A helical minibinder against a RiboL-PSP-HEPN domain

Target, a bacterial RiboL-PSP-HEPN domain-containing protein: MARSDIAPILDRIDALAQEINSFVPLDARSIQFRADLAGLLVVSIVATYESCVKETLMGFAGRHHAQFHLFTQNHFRKLNSRISVSDLYKYARTFDNTTHTKFGVLMNKRKKKLQNYVGKDFTAAYEQLLNWRHDFAHAGVRHTTVEEALKTHRLAKWVLLTFDDAFC

Starting binder, 79 residues: SIEAMIKSLEKMAEEIEKLKEELREKIRERDEKGEDDDDETKELKISLSFLSMMLSLARGPIKHYKDALKLEKKIEKAQ

Predicted structure:
Amino acid sequence: MARSDIAPILDRIDALAQEINSFVPLDARSIQFRADLAGLLVVSIVATYESCVKETLMGFAGRHHAQFHLFTQNHFRKLNSRISVSDLYKYARTFDNTTHTKFGVLMNKRKKKLQNYVGKDFTAAYEQLLNWRHDFAHAGVRHTTVEEALKTHRLAKWVLLTFDDAFC
Amino acid sequence: SIEAMIKSLEKMAEEIEKLKEELREKIRERDEKGEDDDDETKELKISLSFLSMMLSLARGPIKHYKDALKLEKKIEKAQ
């Protein structure tokens, strides 16, 4: 049952990206608005990622015990802003040592494959989106473009897909 | 904090709504002058659509963090 619950959610970001790219105005005023749009897009992407982490953990908890489901809800506040790669490893270990090991194995396998095939690192892309969200939300700093954020998302989503697969 | 994030996003959404109203007024004024088919009016309409997209992108996260805050308060009361 891997990825049945989060893949459609992530695909909606890709569809939104296509709409945004088709709507780009070209004048100087639109350059200003595009920077703000990129910041809002990053916030929206990361909020979606937080929901995907919650969905993966709640789905696992629901499959195993109703009481475990309540335990997951009681730690819910951490999931609202703490979803770094390191945090995901901690969450996997908290719920199941086998899941933590599986996550590590899948992450290493897929990172090596992507690095060999296209020379890119999806975990670095994931952390970059989290950093951009943090900088935008707390300091109003706009470090990216719509195009760069979407390219980064296409790599970064594989952290969440791999996390979800580990919980199968 | 979640509350600070909500406030920042809501303030940004309010600013976007104000800009949209300004653009609507400009479009309405040009329409009354019979200038509704020229390039400047088309640019204003494109800008309005762009602001609507920005507003939509802000509303999703606002709902997301408000739902998270509501659940957090419910869990605190149950304890």

The site was a mostly helical surface of the target. Hydrophobic residues ran from F23 and F33 through L16, I20, L37 and L40 to V43 and F136. Charged E19 and R29 bordered one end, and a polar stretch including S44, E50, R77, N80 and R133 lay toward the other. The binder laid two helices along this surface. All structures and changes in binding described here came from computation, with no laboratory measurement. Each mutant was compared with its parent, the best design up to that point.

1. The mutant with F50→G and L57→V scored about level with the parent. Binder F50 had rested against target P25, F33, R34 and L37, whereas glycine only grazed F23. Binder L57 had touched target L16 and L37; valine met L16, I20 and L40, and its backbone formed a hydrogen bond with S44. The ring may have been dispensable, or the valine may have compensated for its loss. Neither substitution was kept.

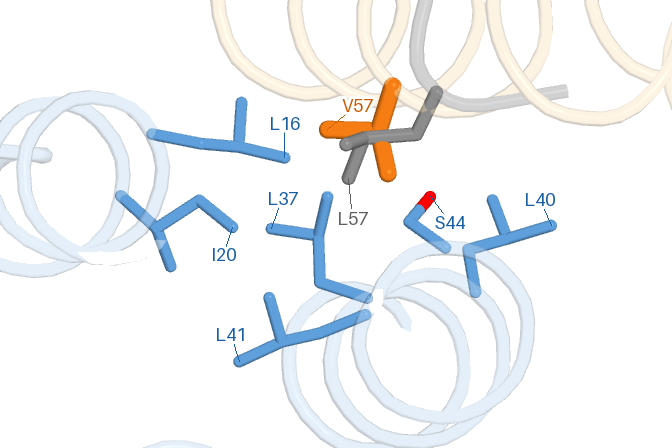
L57→V beside target L16, I20, L37, L40 and S44, with the old side chain in gray, the new one in orange and target residues in blue. These views use one predicted model apiece and draw its polar contacts as dashes; some don't hold up in repeat predictions, and the text doesn't count them.

2. With L57→Q and Y65→I, computed binding went down sharply. The mutant could not be placed reliably on the target. Glutamine put an amide where binder L57 had met the hydrocarbon of target L16 and L37, and isoleucine lacked the hydroxyl with which binder Y65 had hydrogen-bonded to target E50 and R133. Either mismatch could have been responsible, and the parent stayed.

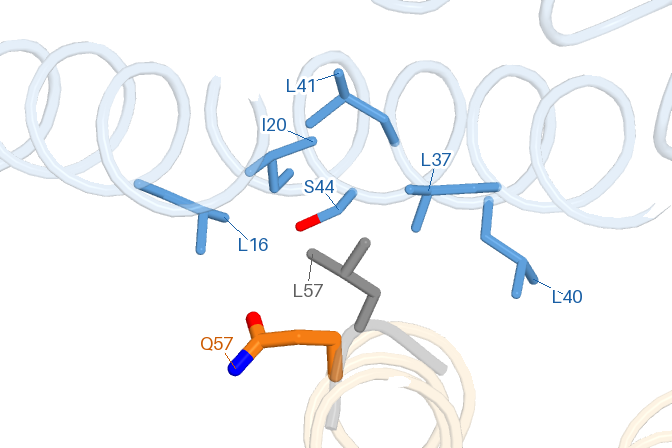
L57→Q, laid onto the parent's pose, near target L16, I20, L37 and L40.

3. Y65→L alone was predicted to impair binding severely. Again no dependable arrangement of the complex emerged. The binder's tyrosine had lain against target E50 and hydrogen-bonded to both E50 and R133, which suited a hydroxyl able to donate and accept. Leucine was shorter and could do neither, so the result suggested that hydrophobic bulk was not enough beside these charges. Y65 was retained.

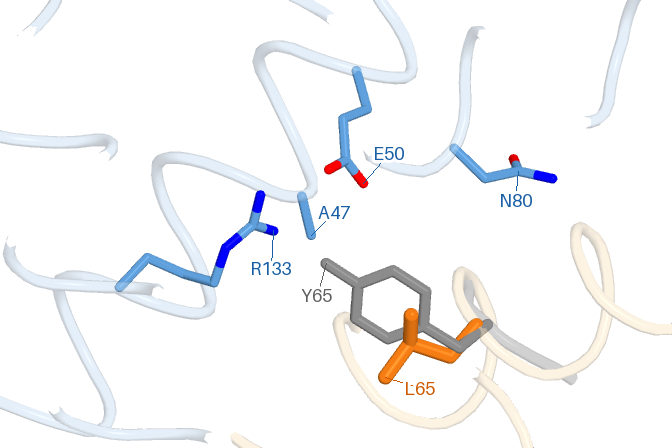
Y65→L, superposed on the parent's pose, with target A47, E50, N80 and R133.

4. L71→Y left predicted binding essentially unchanged. Binder L71 had touched target F76, but the tyrosine found no lasting partner. Elsewhere, binder H64 gained a hydrogen bond to target N80, and binder K26 no longer sat close to the like charge of target R29. These favorable-looking shifts brought no net gain, and the leucine's contact with F76 appeared to matter little. The parent was not replaced.

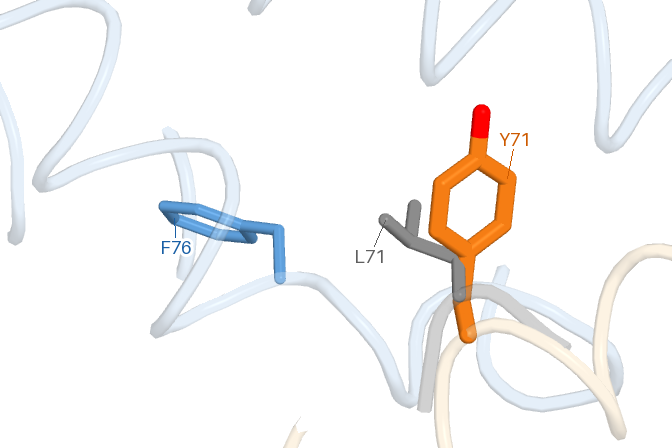
L71→Y next to target F76.

5. Together, L51→M and E72→R were expected to hurt binding badly. The mutant's position on the target became uncertain. Binder L51 had leaned on target F33, and binder E72 had formed a salt bridge with target R77. Methionine preserved hydrophobic character, while arginine turned an attraction into a potential repulsion. The charge reversal was the more obvious suspect, but it was not tested separately. Both substitutions were dropped.

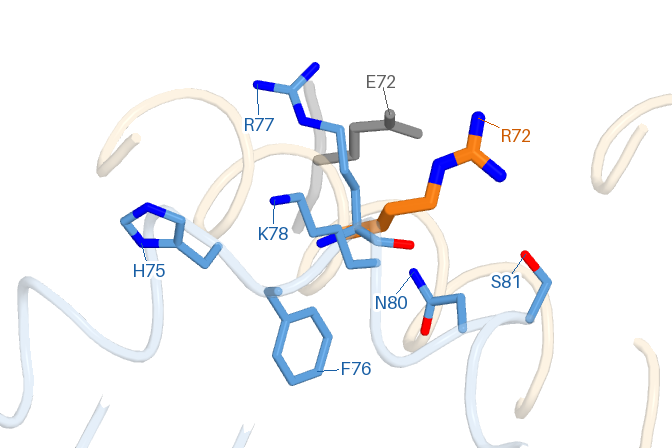
E72→R, laid onto the parent's pose, near target F76, R77, K78 and N80.

6. The combination of M54→A and H64→S scored below the parent. It yielded no trustworthy model of the complex. Binder M54 had reached target D36, L37 and L40, and binder H64 had covered target A47 while hydrogen-bonding to E50 and S51. Both replacements were much smaller and probably fell short of those partners, although their shares of the loss were unknown. The parent stood.

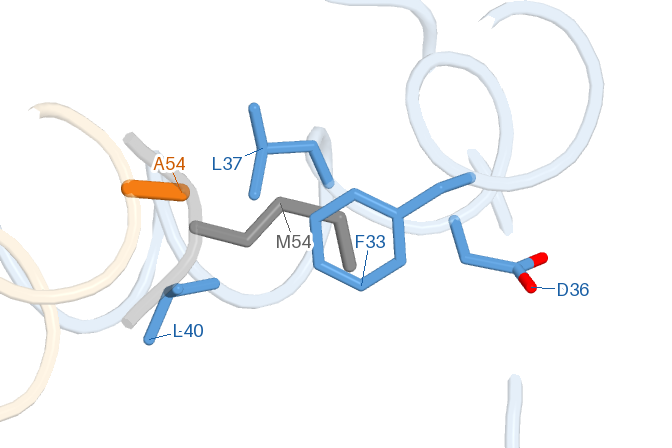
M54→A facing target F33, D36, L37 and L40.

7. H64→E with Y65→R was predicted to weaken binding. No binding geometry could be assigned with confidence. The binder's histidine and tyrosine had both hydrogen-bonded to target E50, and the tyrosine to R133 as well. The new glutamate could have repelled E50 and the new arginine R133, suggesting that polarity alone did not reproduce the fit of the two rings. This pair was set aside.

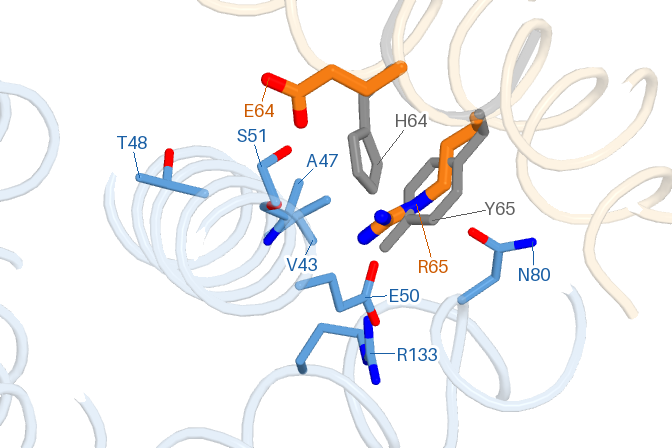
H64→E and Y65→R, superposed on the parent's pose, around target A47, E50, S51 and R133.

8. After M5→Q, computed binding fell. The mutant lacked a well-defined placement. On the binder's first helix, M5 had nestled against target R133 and A137. Glutamine had a similar length but ended in a polar amide, which was probably more costly to take out of water. Despite the nearby arginine, the position seemed to call for a nonpolar side chain, and methionine stayed.

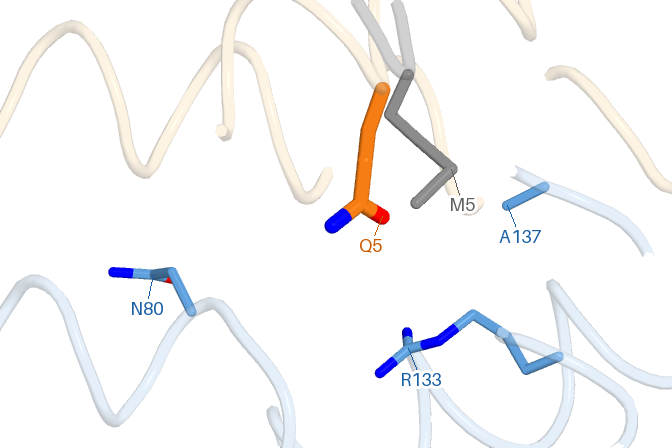
M5→Q near target N80, R133 and A137.

9. S8→A and L71→V were jointly predicted to improve binding. Binder S8 had only brushed target A137, whereas alanine sat against F136. Binder M5 now also reached target V43 and F136, and binder L9 reached F136. Valine 71 had no persistent partner, and binder I2, M54 and L57 lost touch with target N80, L40 and L37, respectively. Alanine favors helices and suits an aromatic neighbor, so a better-seated first helix was a plausible explanation, though neither substitution was isolated. This mutant became the parent.

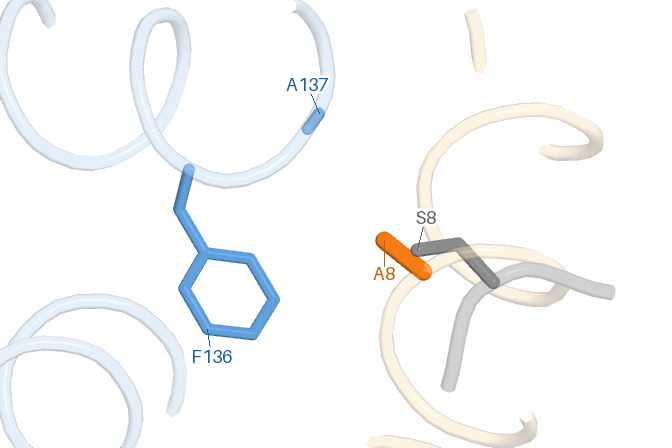
S8→A beside target F136 and A137.

10. With M5→L and P61→T, computed binding went up. Binder L5 kept the methionine's contacts with target V43, R133, F136 and A137. Binder P61 had rested against target V43 and S44; threonine instead hydrogen-bonded to S44. Further along, binder F50 and M54 gained target I20 and binder L57 gained S44, while binder M53 left F23 and L37 and M54 left D36. The hydrogen bond, the removal of a proline from the helix or the less flexible leucine could each have contributed. Both substitutions were carried forward.

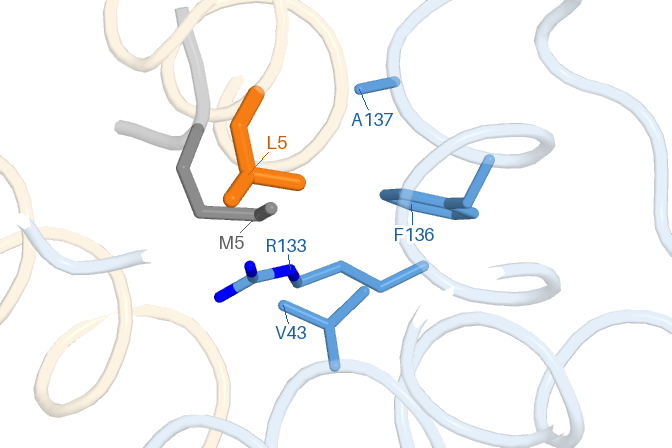
M5→L among target V43, R133, F136 and A137.

11. The mutant bearing L9→D and M12→L scored far below the parent. Its placement on the target was unresolved. Binder L9 had fitted against target V43 and F136, and binder M12 against D36 and L40. Aspartate brought a charge to a surface that offered it no hydrogen-bonding side chain, a likely source of the loss, although the branched leucine at 12 might also have fitted poorly. Neither was adopted.

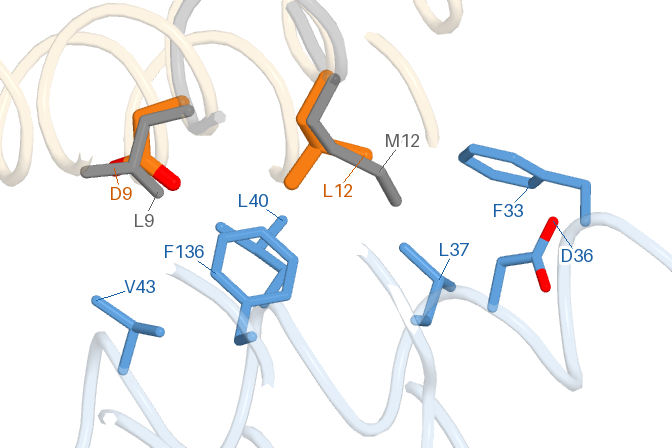
L9→D and M12→L, laid onto the parent's pose, with target D36, L40, V43 and F136.

12. L5→H was expected to hurt binding. The binder's histidine still touched target R133 and A137 but gave up V43 and F136. New contacts elsewhere, between binder E15 and target F33 and through a hydrogen bond from binder S47 to target D27, did not make up the difference. Like the earlier glutamine, the polar ring seemed ill suited to this largely hydrophobic niche. Leucine remained.

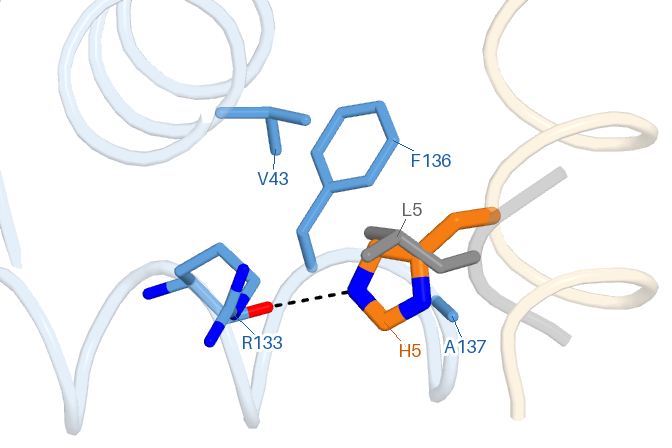
L5→H with target V43, R133, F136 and A137.

13. M53→R was predicted to strengthen binding. In the parent, binder M53 lay along target E19 without answering its charge. Arginine kept that contact and added a salt bridge, and binder F50 also came to touch E19. A long aliphatic stem with a positive tip appeared well matched to an acid at the rim of the hydrophobic patch. Made alone, this substitution could be credited with the gain, and the mutant became the new parent.

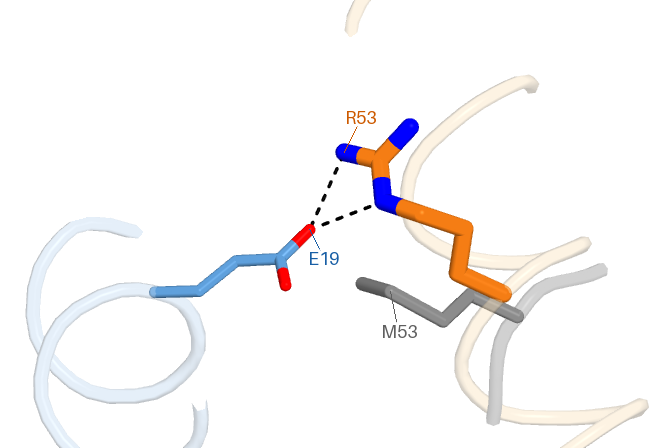
M53→R alongside target E19.

14. When L23→R was paired with H64→N, computed binding went down. Binder R23 preserved the leucine's contact with target L26 and added a hydrogen bond to S30. Asparagine 64, however, held neither the histidine's contact with target A47 nor its hydrogen bond to E50. Binder M12 also lost target F33 and L37, and binder A58 lost L40. These losses may have outweighed the new bond at the edge, and the parent was kept.

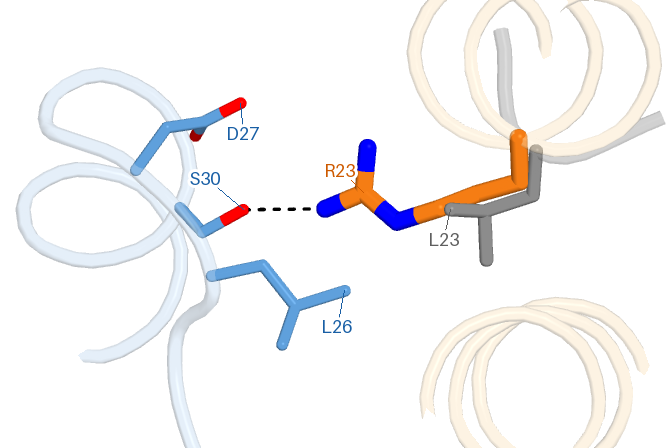
L23→R near target L26, D27 and S30.

15. L5→M and V71→L, which restored two starting residues, were predicted to impair binding. Binder M5 touched target V43, R133 and A137, as leucine did in this parent, and added F136. Binder V71 had by now settled against target R77, a contact that leucine did not sustain, and binder M12 drew away from target F33 and L37. The result supported L5 and V71 as a pair without showing which mattered more, and both stayed.

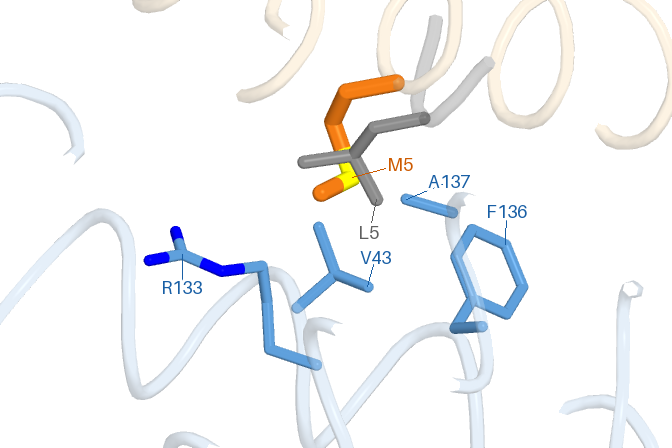
L5→M against target V43, R133, F136 and A137.

16. M54→L with V71→M was expected to weaken binding greatly. Binder L54 kept target I20 and L37 and added F33, while binder M71 still met target R77. Binder F50 lost its contact with target L37, and binder Y65 no longer lay closely against E50. The altered side-chain shapes may have shifted the second helix, but the contacts did not explain so large a drop. The mutant was discarded.

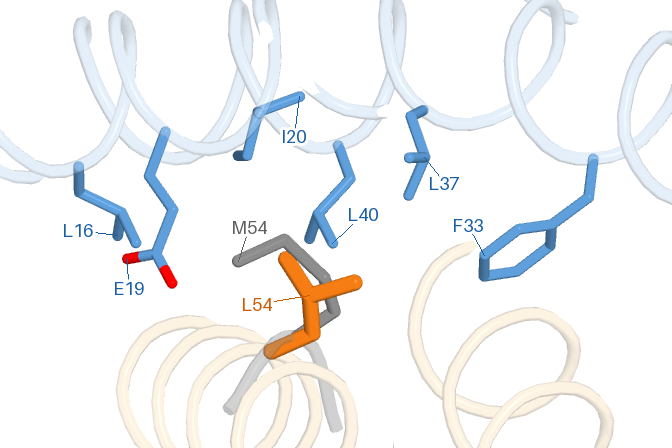
M54→L amid target L16, I20, F33, L37 and L40.

17. L9→H scored far below the parent. The complex could no longer be modelled with any assurance. Binder L9 had lain against target V43 and F136, where a flat, polar ring was probably a poor replacement for branched hydrocarbon. This single substitution agreed with the result for the aspartate-containing mutant and marked position 9 as a likely hydrophobic anchor. L9 was retained.

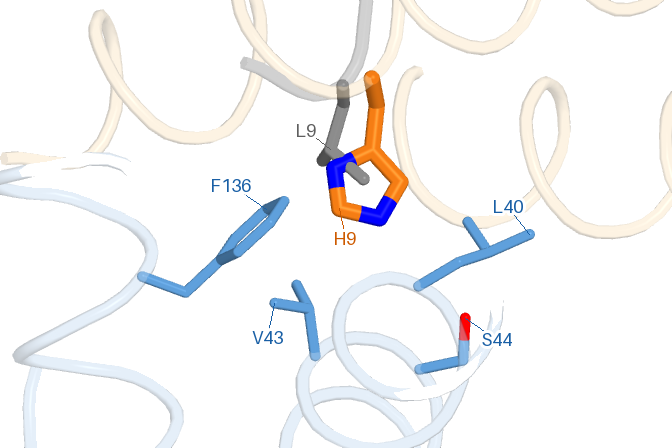
L9→H near target L40, V43, S44 and F136.

18. E15→Q together with F50→W was predicted to reduce binding. Neither residue at binder position 15 engaged the target consistently. Binder W50 kept target F23 and L37 but lost the phenylalanine's contacts with E19 and I20, while binder T61 gained V43. The larger ring may have fitted less well, although an indirect effect of removing the charge at 15 could not be excluded. The parent was retained.

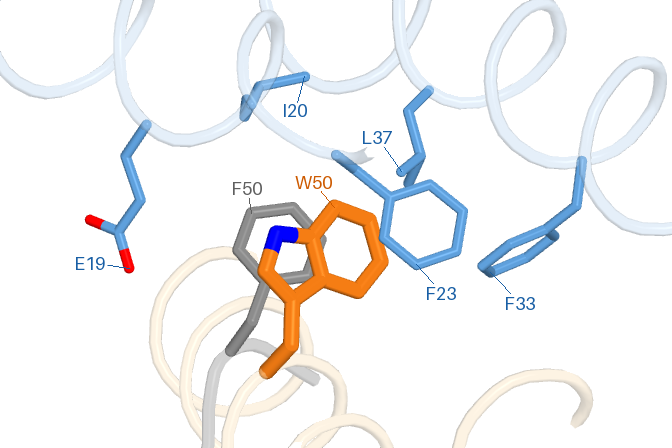
F50→W beside target E19, I20, F23, F33 and L37.

The best design overall was mutant 13, which carried M5→L, S8→A, M53→R, P61→T and L71→V. It scored far above the starting binder, and its interface was predicted with confidence.

Final binder: SIEALIKALEKMAEEIEKLKEELREKIRERDEKGEDDDDETKELKISLSFLSRMLSLARGTIKHYKDALKVEKKIEKAQ

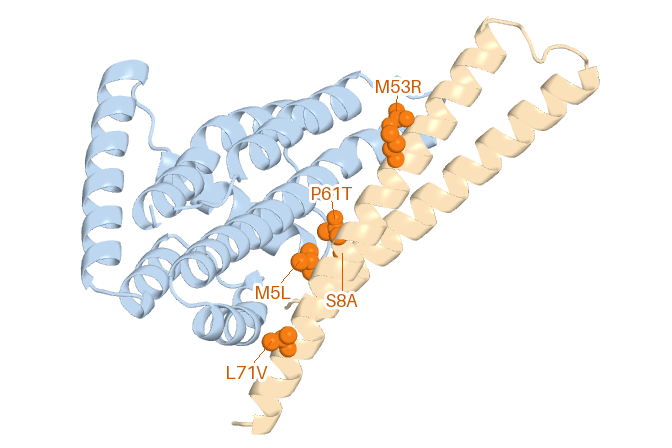
The whole final complex, with the target in pale blue, the binder in pale orange and the side chains that differ from the start as orange spheres.

The predictions favored a hydrophobic strip with specific polar partners at its borders. On the binder's first helix, that meant leucines at 5 and 9 and a small alanine at 8 against the target's V43 and F136 patch. Binder M12, F50, M54 and L57 covered the target surface formed by L16, I20, F33, L37 and L40, though glycine at 50 with valine at 57 had been tolerated in the starting design. Among polar contacts, the clearest preferences were for arginine at 53 to pair with target E19 and tyrosine at 65 to bridge target E50 and R133. Binder T61 at target S44, H64 at E50, and V71 and E72 near R77 had support only from paired substitutions. The predictions argued against polar side chains at 5 and 9 and an aliphatic replacement for Y65, and less directly against shrinking H64, replacing M54, enlarging F50 or setting like charges against target E50, R77 and R133.